The site on this bacterial ubiquitin-like domain-containing protein poses a mixed chemical problem. Nonpolar side chains from a helix and a neighbouring strand lie among lysine, arginine and glutamate residues, so a binder has to cover greasy surface while leaving each nearby charge either a partner or access to water.

Target sequence: MAMITVQVWDATGNKRQEVELPDDAPVNRILAVLLEKMHLPQVAPDGQPLSYKFHHKRSGKQLLDHQCLADVGVQNADVLRLQPEITAG

Starting nanobody (VHH) sequence: QVQLVESGGGVVQPGRSLRLSCAASGFTAPIIDMGWYRQAPGKQRELVASIDLIFIRTNYADSVKGRFTISRDNSKNTMYLQMNSLKPEDTAVYYCATDSYDFHPGSKNSHWGQGTQVTVSS

Predicted complex (target, then binder):
């Protein structure tokens, strides 16, 4: 396990936070920690479930929930944009 | 086994300084939060200062801002609380605490030290 430092941006890019994360942790576990620490809603105002995905800015790829940061080649100083999605309509 | 051992407490006069230490050992998962809490007699335990190890950010209770500084050593095994300009209202038992997060299976665990007494009196 190696720790890497990345920037997490909200969907608008206005809030940017440097975070230290393990490179071998699954994305969904990383998201669980970040959503709790950022106090982000997990339900939309109309009651539909929200989920969040990482978008890796340098590669342009969305990270899948069971991937690790190392699997996608996320490096120090890379940007992960946190994108809310309404699940199943 | 996880252990947190505080040291550095004592009796001091108002206006003086103390430095508390917290030695951490036995963790098998990354520590994601570290902090100092205090509890005065008859009061609820309150947060004094913390380090968020995910966001690399410190936070302080308003009553100690500008007087107390939380830090840790480069090995990340020891956390410190530098307490300057101590006041009688800082009298309390001070506890260090950590949260660790095991990303496989995805669980958080909290750990507390036994506490160290700080008494500020003339």

All structures and binding outcomes described here are computed rather than measured. Numbering is sequential along each chain and follows no antibody scheme.

In the starting model, the binder's CDR2 lies along the target strand from Gln17 to Leu21, and its CDR3 covers the helix around Arg29 and Val33. CDR1 and CDR2 meet around target Lys37. Each variant is compared with the baseline, the best design up to that point.

Gly106Ser, in CDR3, gives a predicted loss in binding. The glycine only grazes target Arg29, and the serine variant cannot be placed on the target with confidence. With so little contact at stake, the cost may lie in the loop itself, since glycine allows backbone angles that are difficult for other residues.

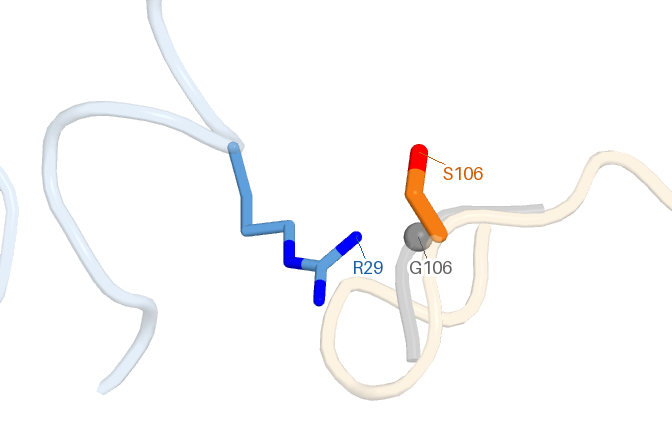
Gly106Ser is shown beside target Arg29, with the old side chain in gray, the new one in orange and the target in blue. The close-ups each come from a single predicted structure, whose polar contacts are dashed; the text counts only contacts that most of the models share.

The CDR1 substitution Ile32Trp ranks lower than the baseline. Isoleucine rests against target Lys37, next to the salt bridge made by binder Asp33. The variant has no reliable pose, but an indole ring may simply be too bulky for the space around that lysine.

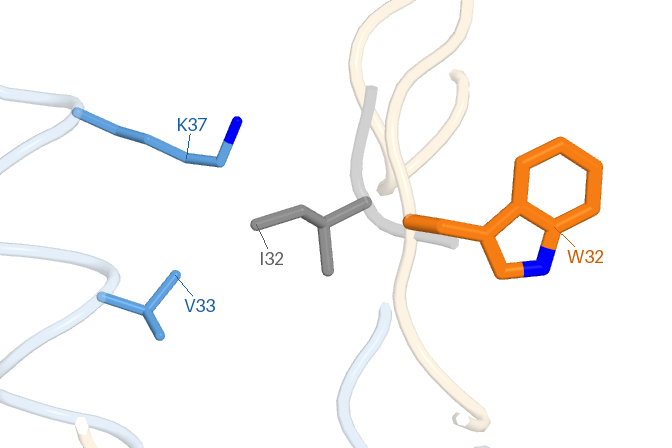
Ile32Trp, laid onto the earlier design's pose, appears with target Val33 and Lys37.

Gly106Pro is predicted to diminish binding. What becomes of the glancing contact with target Arg29 is unclear, because the modelled complex is uncertain. Proline restricts the backbone much more than serine does, yet both rank below glycine, which suggests a need for flexibility or for very little bulk.

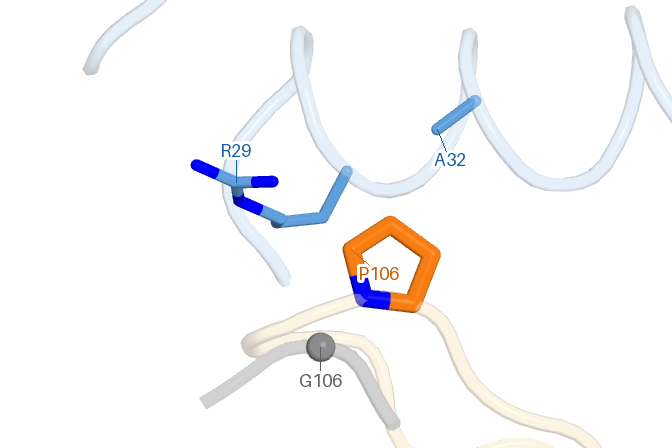
Gly106Pro is drawn near target Arg29 and Ala32.

Together, Ile54Ser and Phe55Met in CDR2 bring a predicted loss. Binder Ile54 lies against target Val19, Leu21 and Lys37 and forms a backbone-to-backbone hydrogen bond with Glu20. Binder Phe55 reaches target Gln17, Val19, Leu34, Lys37 and Met38. Reduced nonpolar coverage is a plausible cause, though the variant yields no dependable structure and the two effects cannot be separated.

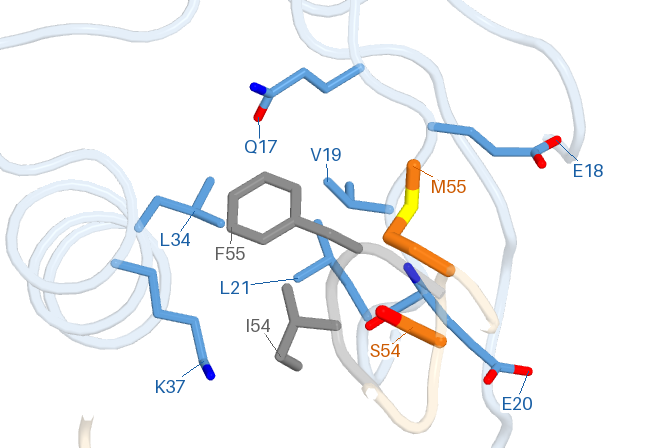
Ile54Ser and Phe55Met are overlaid on the earlier pose, with target Gln17 through Leu21, Leu34 and Lys37.

Ile54Leu, made alone, ranks lower, so the starting design remains the baseline. Leucine matches isoleucine in size and greasiness but branches farther from the backbone. Its placement is unresolved, although the result suggests that shape matters where this residue pairs with the target strand.

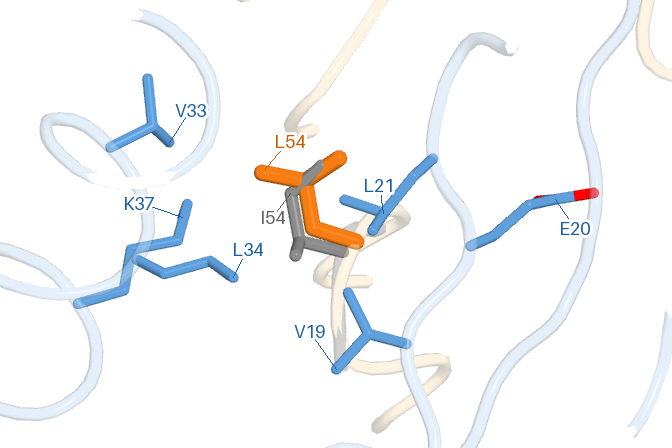
Ile54Leu is shown among target Val19, Glu20, Leu21, Val33, Leu34 and Lys37.

Phe55Leu with Ile56Lys, both in CDR2, produces a predicted gain. Leu55 keeps the phenylalanine's contacts with target Lys37 and Met38, gives up Val19 and Leu34, and makes a backbone hydrogen bond to Gln17. Where Ile56 leaned on target Glu20, Lys56 lies against Glu18 and forms a salt bridge with it. Elsewhere, binder Pro105 settles against target Arg29, while binder Ile32, Ile54 and His104 lose their packing with target Lys37, Val19 and Pro26, respectively. A positive charge plausibly suits this acidic strand, but neither substitution can take the credit alone. Both are carried forward.

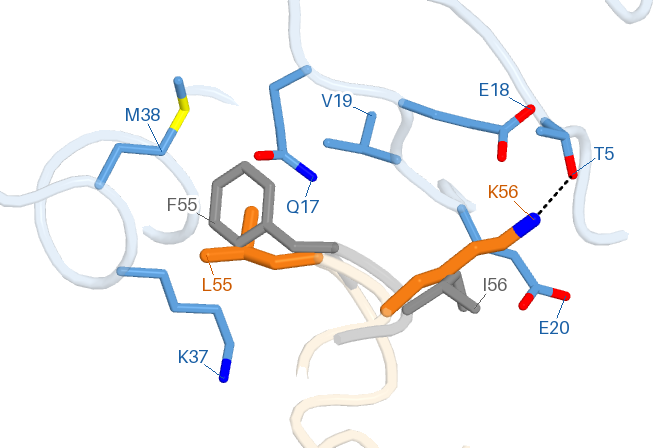
Phe55Leu and Ile56Lys appear with target Thr5, Gln17 through Glu20, Lys37 and Met38.

Combining Asp52Val in CDR2 with Phe103Tyr in CDR3 causes a large predicted loss. In the baseline, Asp52 forms a salt bridge with target Lys37, and Phe103 nestles among target Pro22, Ala25, Arg29, Ile30 and Val33. Valine removes the charge, while tyrosine brings a hydroxyl to a mostly nonpolar patch. Either could be costly, and there is no trustworthy pose to help distinguish them.

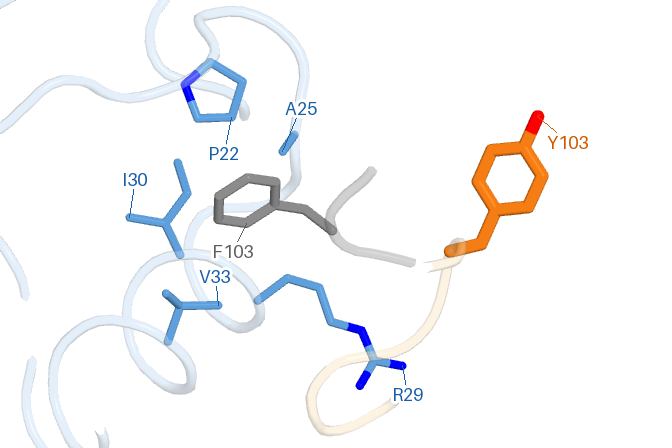
Phe103Tyr is laid onto the earlier pose beside target Pro22, Ala25, Arg29, Ile30 and Val33.

Leu53Thr, in CDR2, ranks far lower. Leucine only brushes target Glu20, and threonine makes similarly faint contact with Met3 and Glu20. Binder Pro105 also stops packing against target Arg29. These small changes do not explain so large a drop.

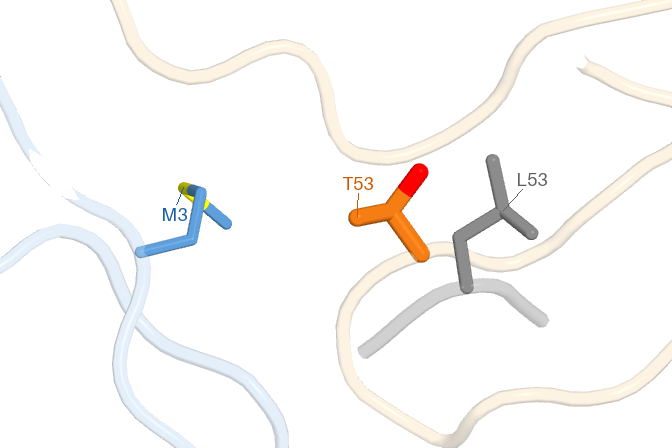
Leu53Thr is drawn with target Met3.

On its own, Phe103Val is predicted to diminish binding sharply. The phenyl ring spans the patch from target Pro22 to Val33, a distance that valine is probably too short to cover. Although the variant's position is uncertain, the result implies that being hydrophobic is not enough here.

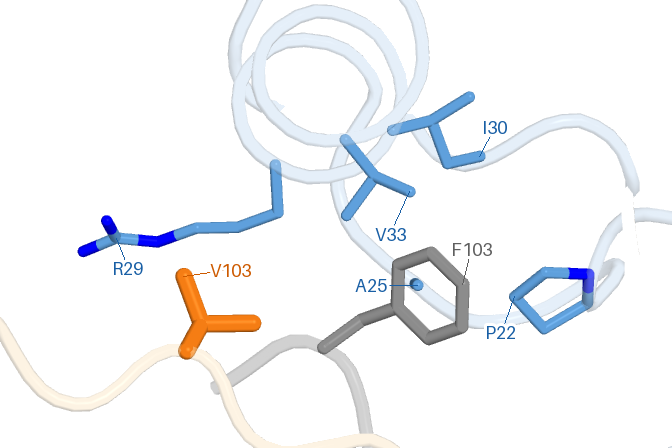
Phe103Val, superimposed on the earlier pose, is shown with target Pro22, Ala25, Arg29, Ile30 and Val33.

A large predicted loss follows from Asp52Trp. The aspartate both touches target Lys37 and balances its charge, whereas tryptophan is neutral and much larger. No convincing complex emerges, so the missing salt bridge and crowding both remain possible causes.

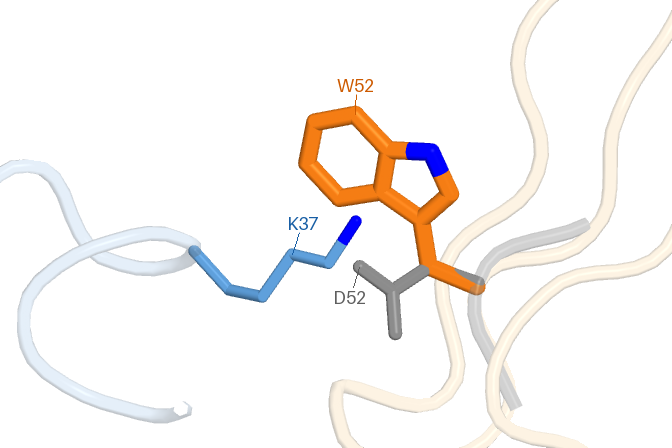
Asp52Trp appears next to target Lys37.

Arg57Thr, in CDR2, is predicted to boost binding and joins the baseline. Arginine's hydrogen bond to target Gln17 gives way to a slight touch from threonine. Binder Ile32 regains its contact with target Lys37, and binder Pro105 trades packing against target Arg29 for a backbone hydrogen bond. The local contact does not explain the gain, but a shorter, neutral side chain may let the loops seat better.

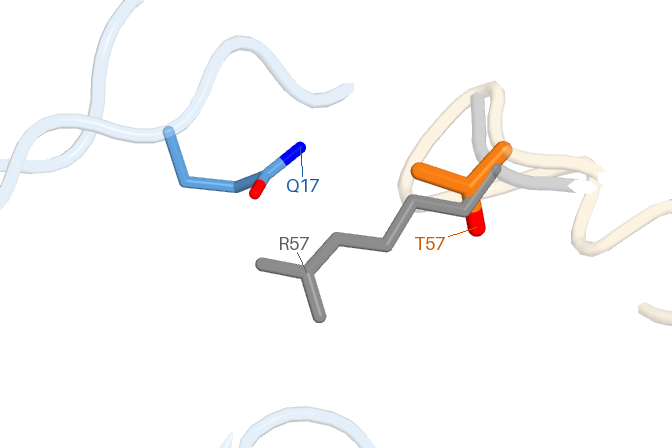
Arg57Thr is shown beside target Gln17.

Pro105Thr, in CDR3, ranks higher and is also kept. Both residues hydrogen-bond to target Arg29 through the backbone, so the differences lie elsewhere: binder Tyr101 now rests on target Arg29, and binder Lys56 on target Glu20. Releasing the proline ring may allow CDR3 to fit the helix more closely.

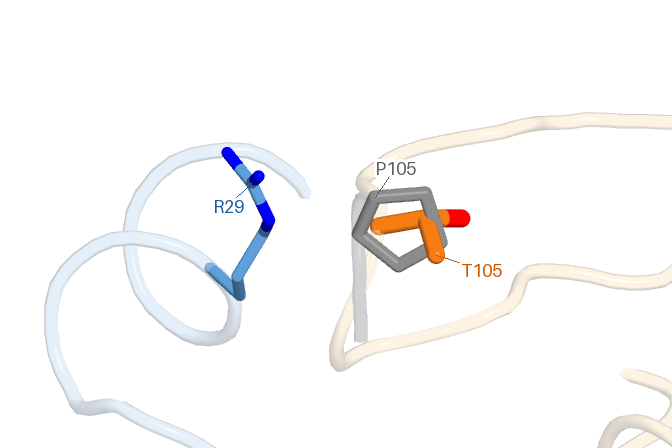
Pro105Thr is drawn alongside target Arg29.

Lys56Arg leaves predicted binding essentially unchanged. Arginine preserves the salt bridge with target Glu18 and the contact with Glu20, and adds a hydrogen bond to Thr5 without evident benefit. The shared positive charge seems to matter more than the group that carries it. Lysine stays in the baseline.

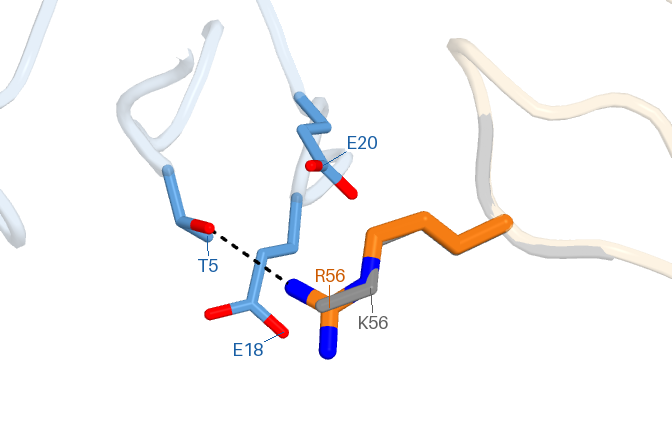
Lys56Arg appears with target Thr5, Glu18 and Glu20.

With Asp52Leu, the design ranks far lower. Leucine still lies against target Lys37, but the salt bridge is gone, and the like charge of binder Lys108 now sits close to that lysine. Binder Ile32 and Ile54 lose their packing with it, and binder Tyr101 loses target Arg29, although binder Leu55 gains target Met38. Every variant lacking Asp52 fares much worse, which points to its negative charge as the feature that counts.

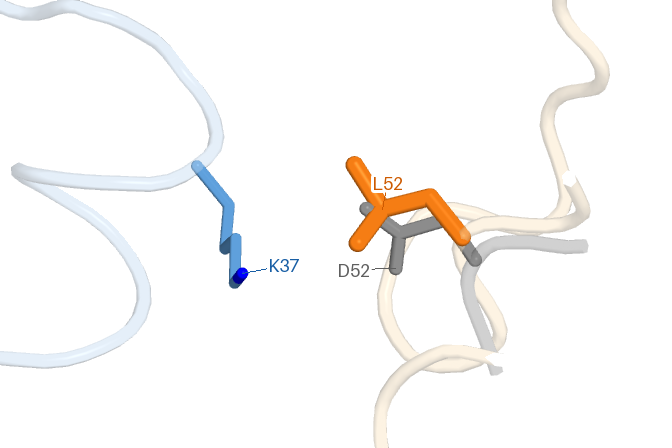
Asp52Leu is shown with target Lys37.

Pairing Phe103Val with Thr105Asn in CDR3 leads to a large predicted loss. Of the target patch that phenylalanine covers, valine retains only Ala25. Asn105 scarcely reaches target Arg29 and lacks threonine's backbone hydrogen bond. New packing of binder Pro30 on target Pro22, and a hydrogen bond from binder Tyr101 to the backbone of target Arg29, do not compensate. Since Phe103Val alone ranks far below an earlier baseline, it could account for this result, leaving the effect of asparagine unknown.

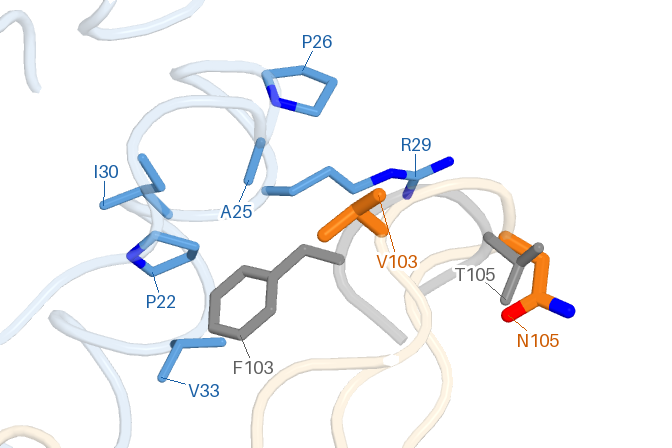
Phe103Val and Thr105Asn are drawn with target Pro22, Ala25, Pro26, Arg29, Ile30 and Val33.

Gly106Asn is predicted to diminish binding. Asparagine presses against target Arg29, which glycine hardly meets, and binder Arg72 gains a salt bridge with target Glu20. However, that target arginine loses both the packing from binder Tyr101 and the backbone hydrogen bond from binder Thr105. A side chain at position 106 may disturb its neighbours in the loop, an inference that also fits serine and proline.

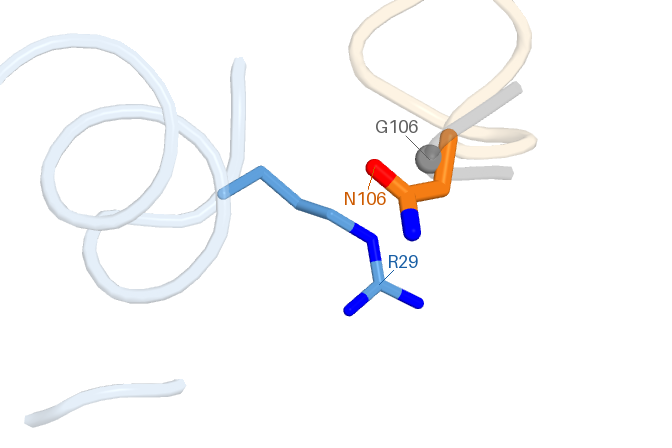
Gly106Asn appears beside target Arg29.

The best design overall carries Phe55Leu, Ile56Lys, Arg57Thr and Pro105Thr. It ranks far higher than the start, and its interface is predicted with confidence.

Final sequence: QVQLVESGGGVVQPGRSLRLSCAASGFTAPIIDMGWYRQAPGKQRELVASIDLILKTTNYADSVKGRFTISRDNSKNTMYLQMNSLKPEDTAVYYCATDSYDFHTGSKNSHWGQGTQVTVSS

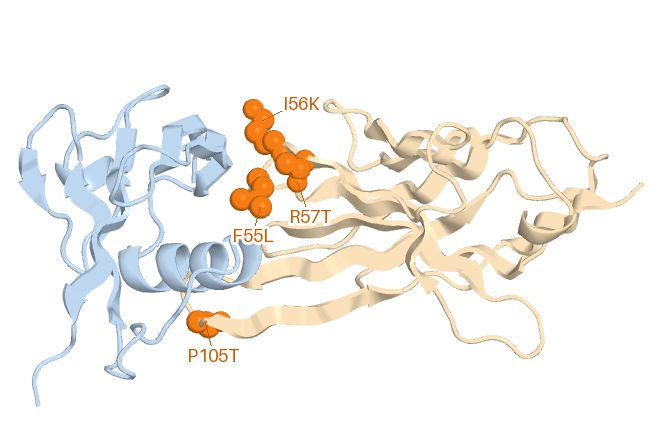
The whole final complex is shown with the target in pale blue, the binder in pale orange and the side chains that differ from the start as orange spheres.

The predictions favor a binder that meets target Lys37 with both negative charge and nonpolar packing. Binder Asp52 and Asp33 supply the salt bridges, while Ile32, Ile54 and Leu55 lie against the lysine. They also favor a large nonpolar ring, binder Phe103, on the patch formed by target Pro22, Ala25, Arg29, Ile30 and Val33.

Along the target strand, the preferred binder has Ile54 pairing its backbone with target Glu20, leucine at 55 together with lysine or arginine at 56 facing target Glu18, and threonine at 57. Along the helix, binder Tyr101 and Thr105 hold target Arg29, and binder Lys108 pairs with target Glu36.

The changes to avoid in the binder, according to these predictions, are replacing Asp52 with a hydrophobic residue, shrinking Phe103, putting a bulky ring at 32 and reshaping Ile54. Leu53 and Gly106 are also best retained, even though both make little direct contact with the target.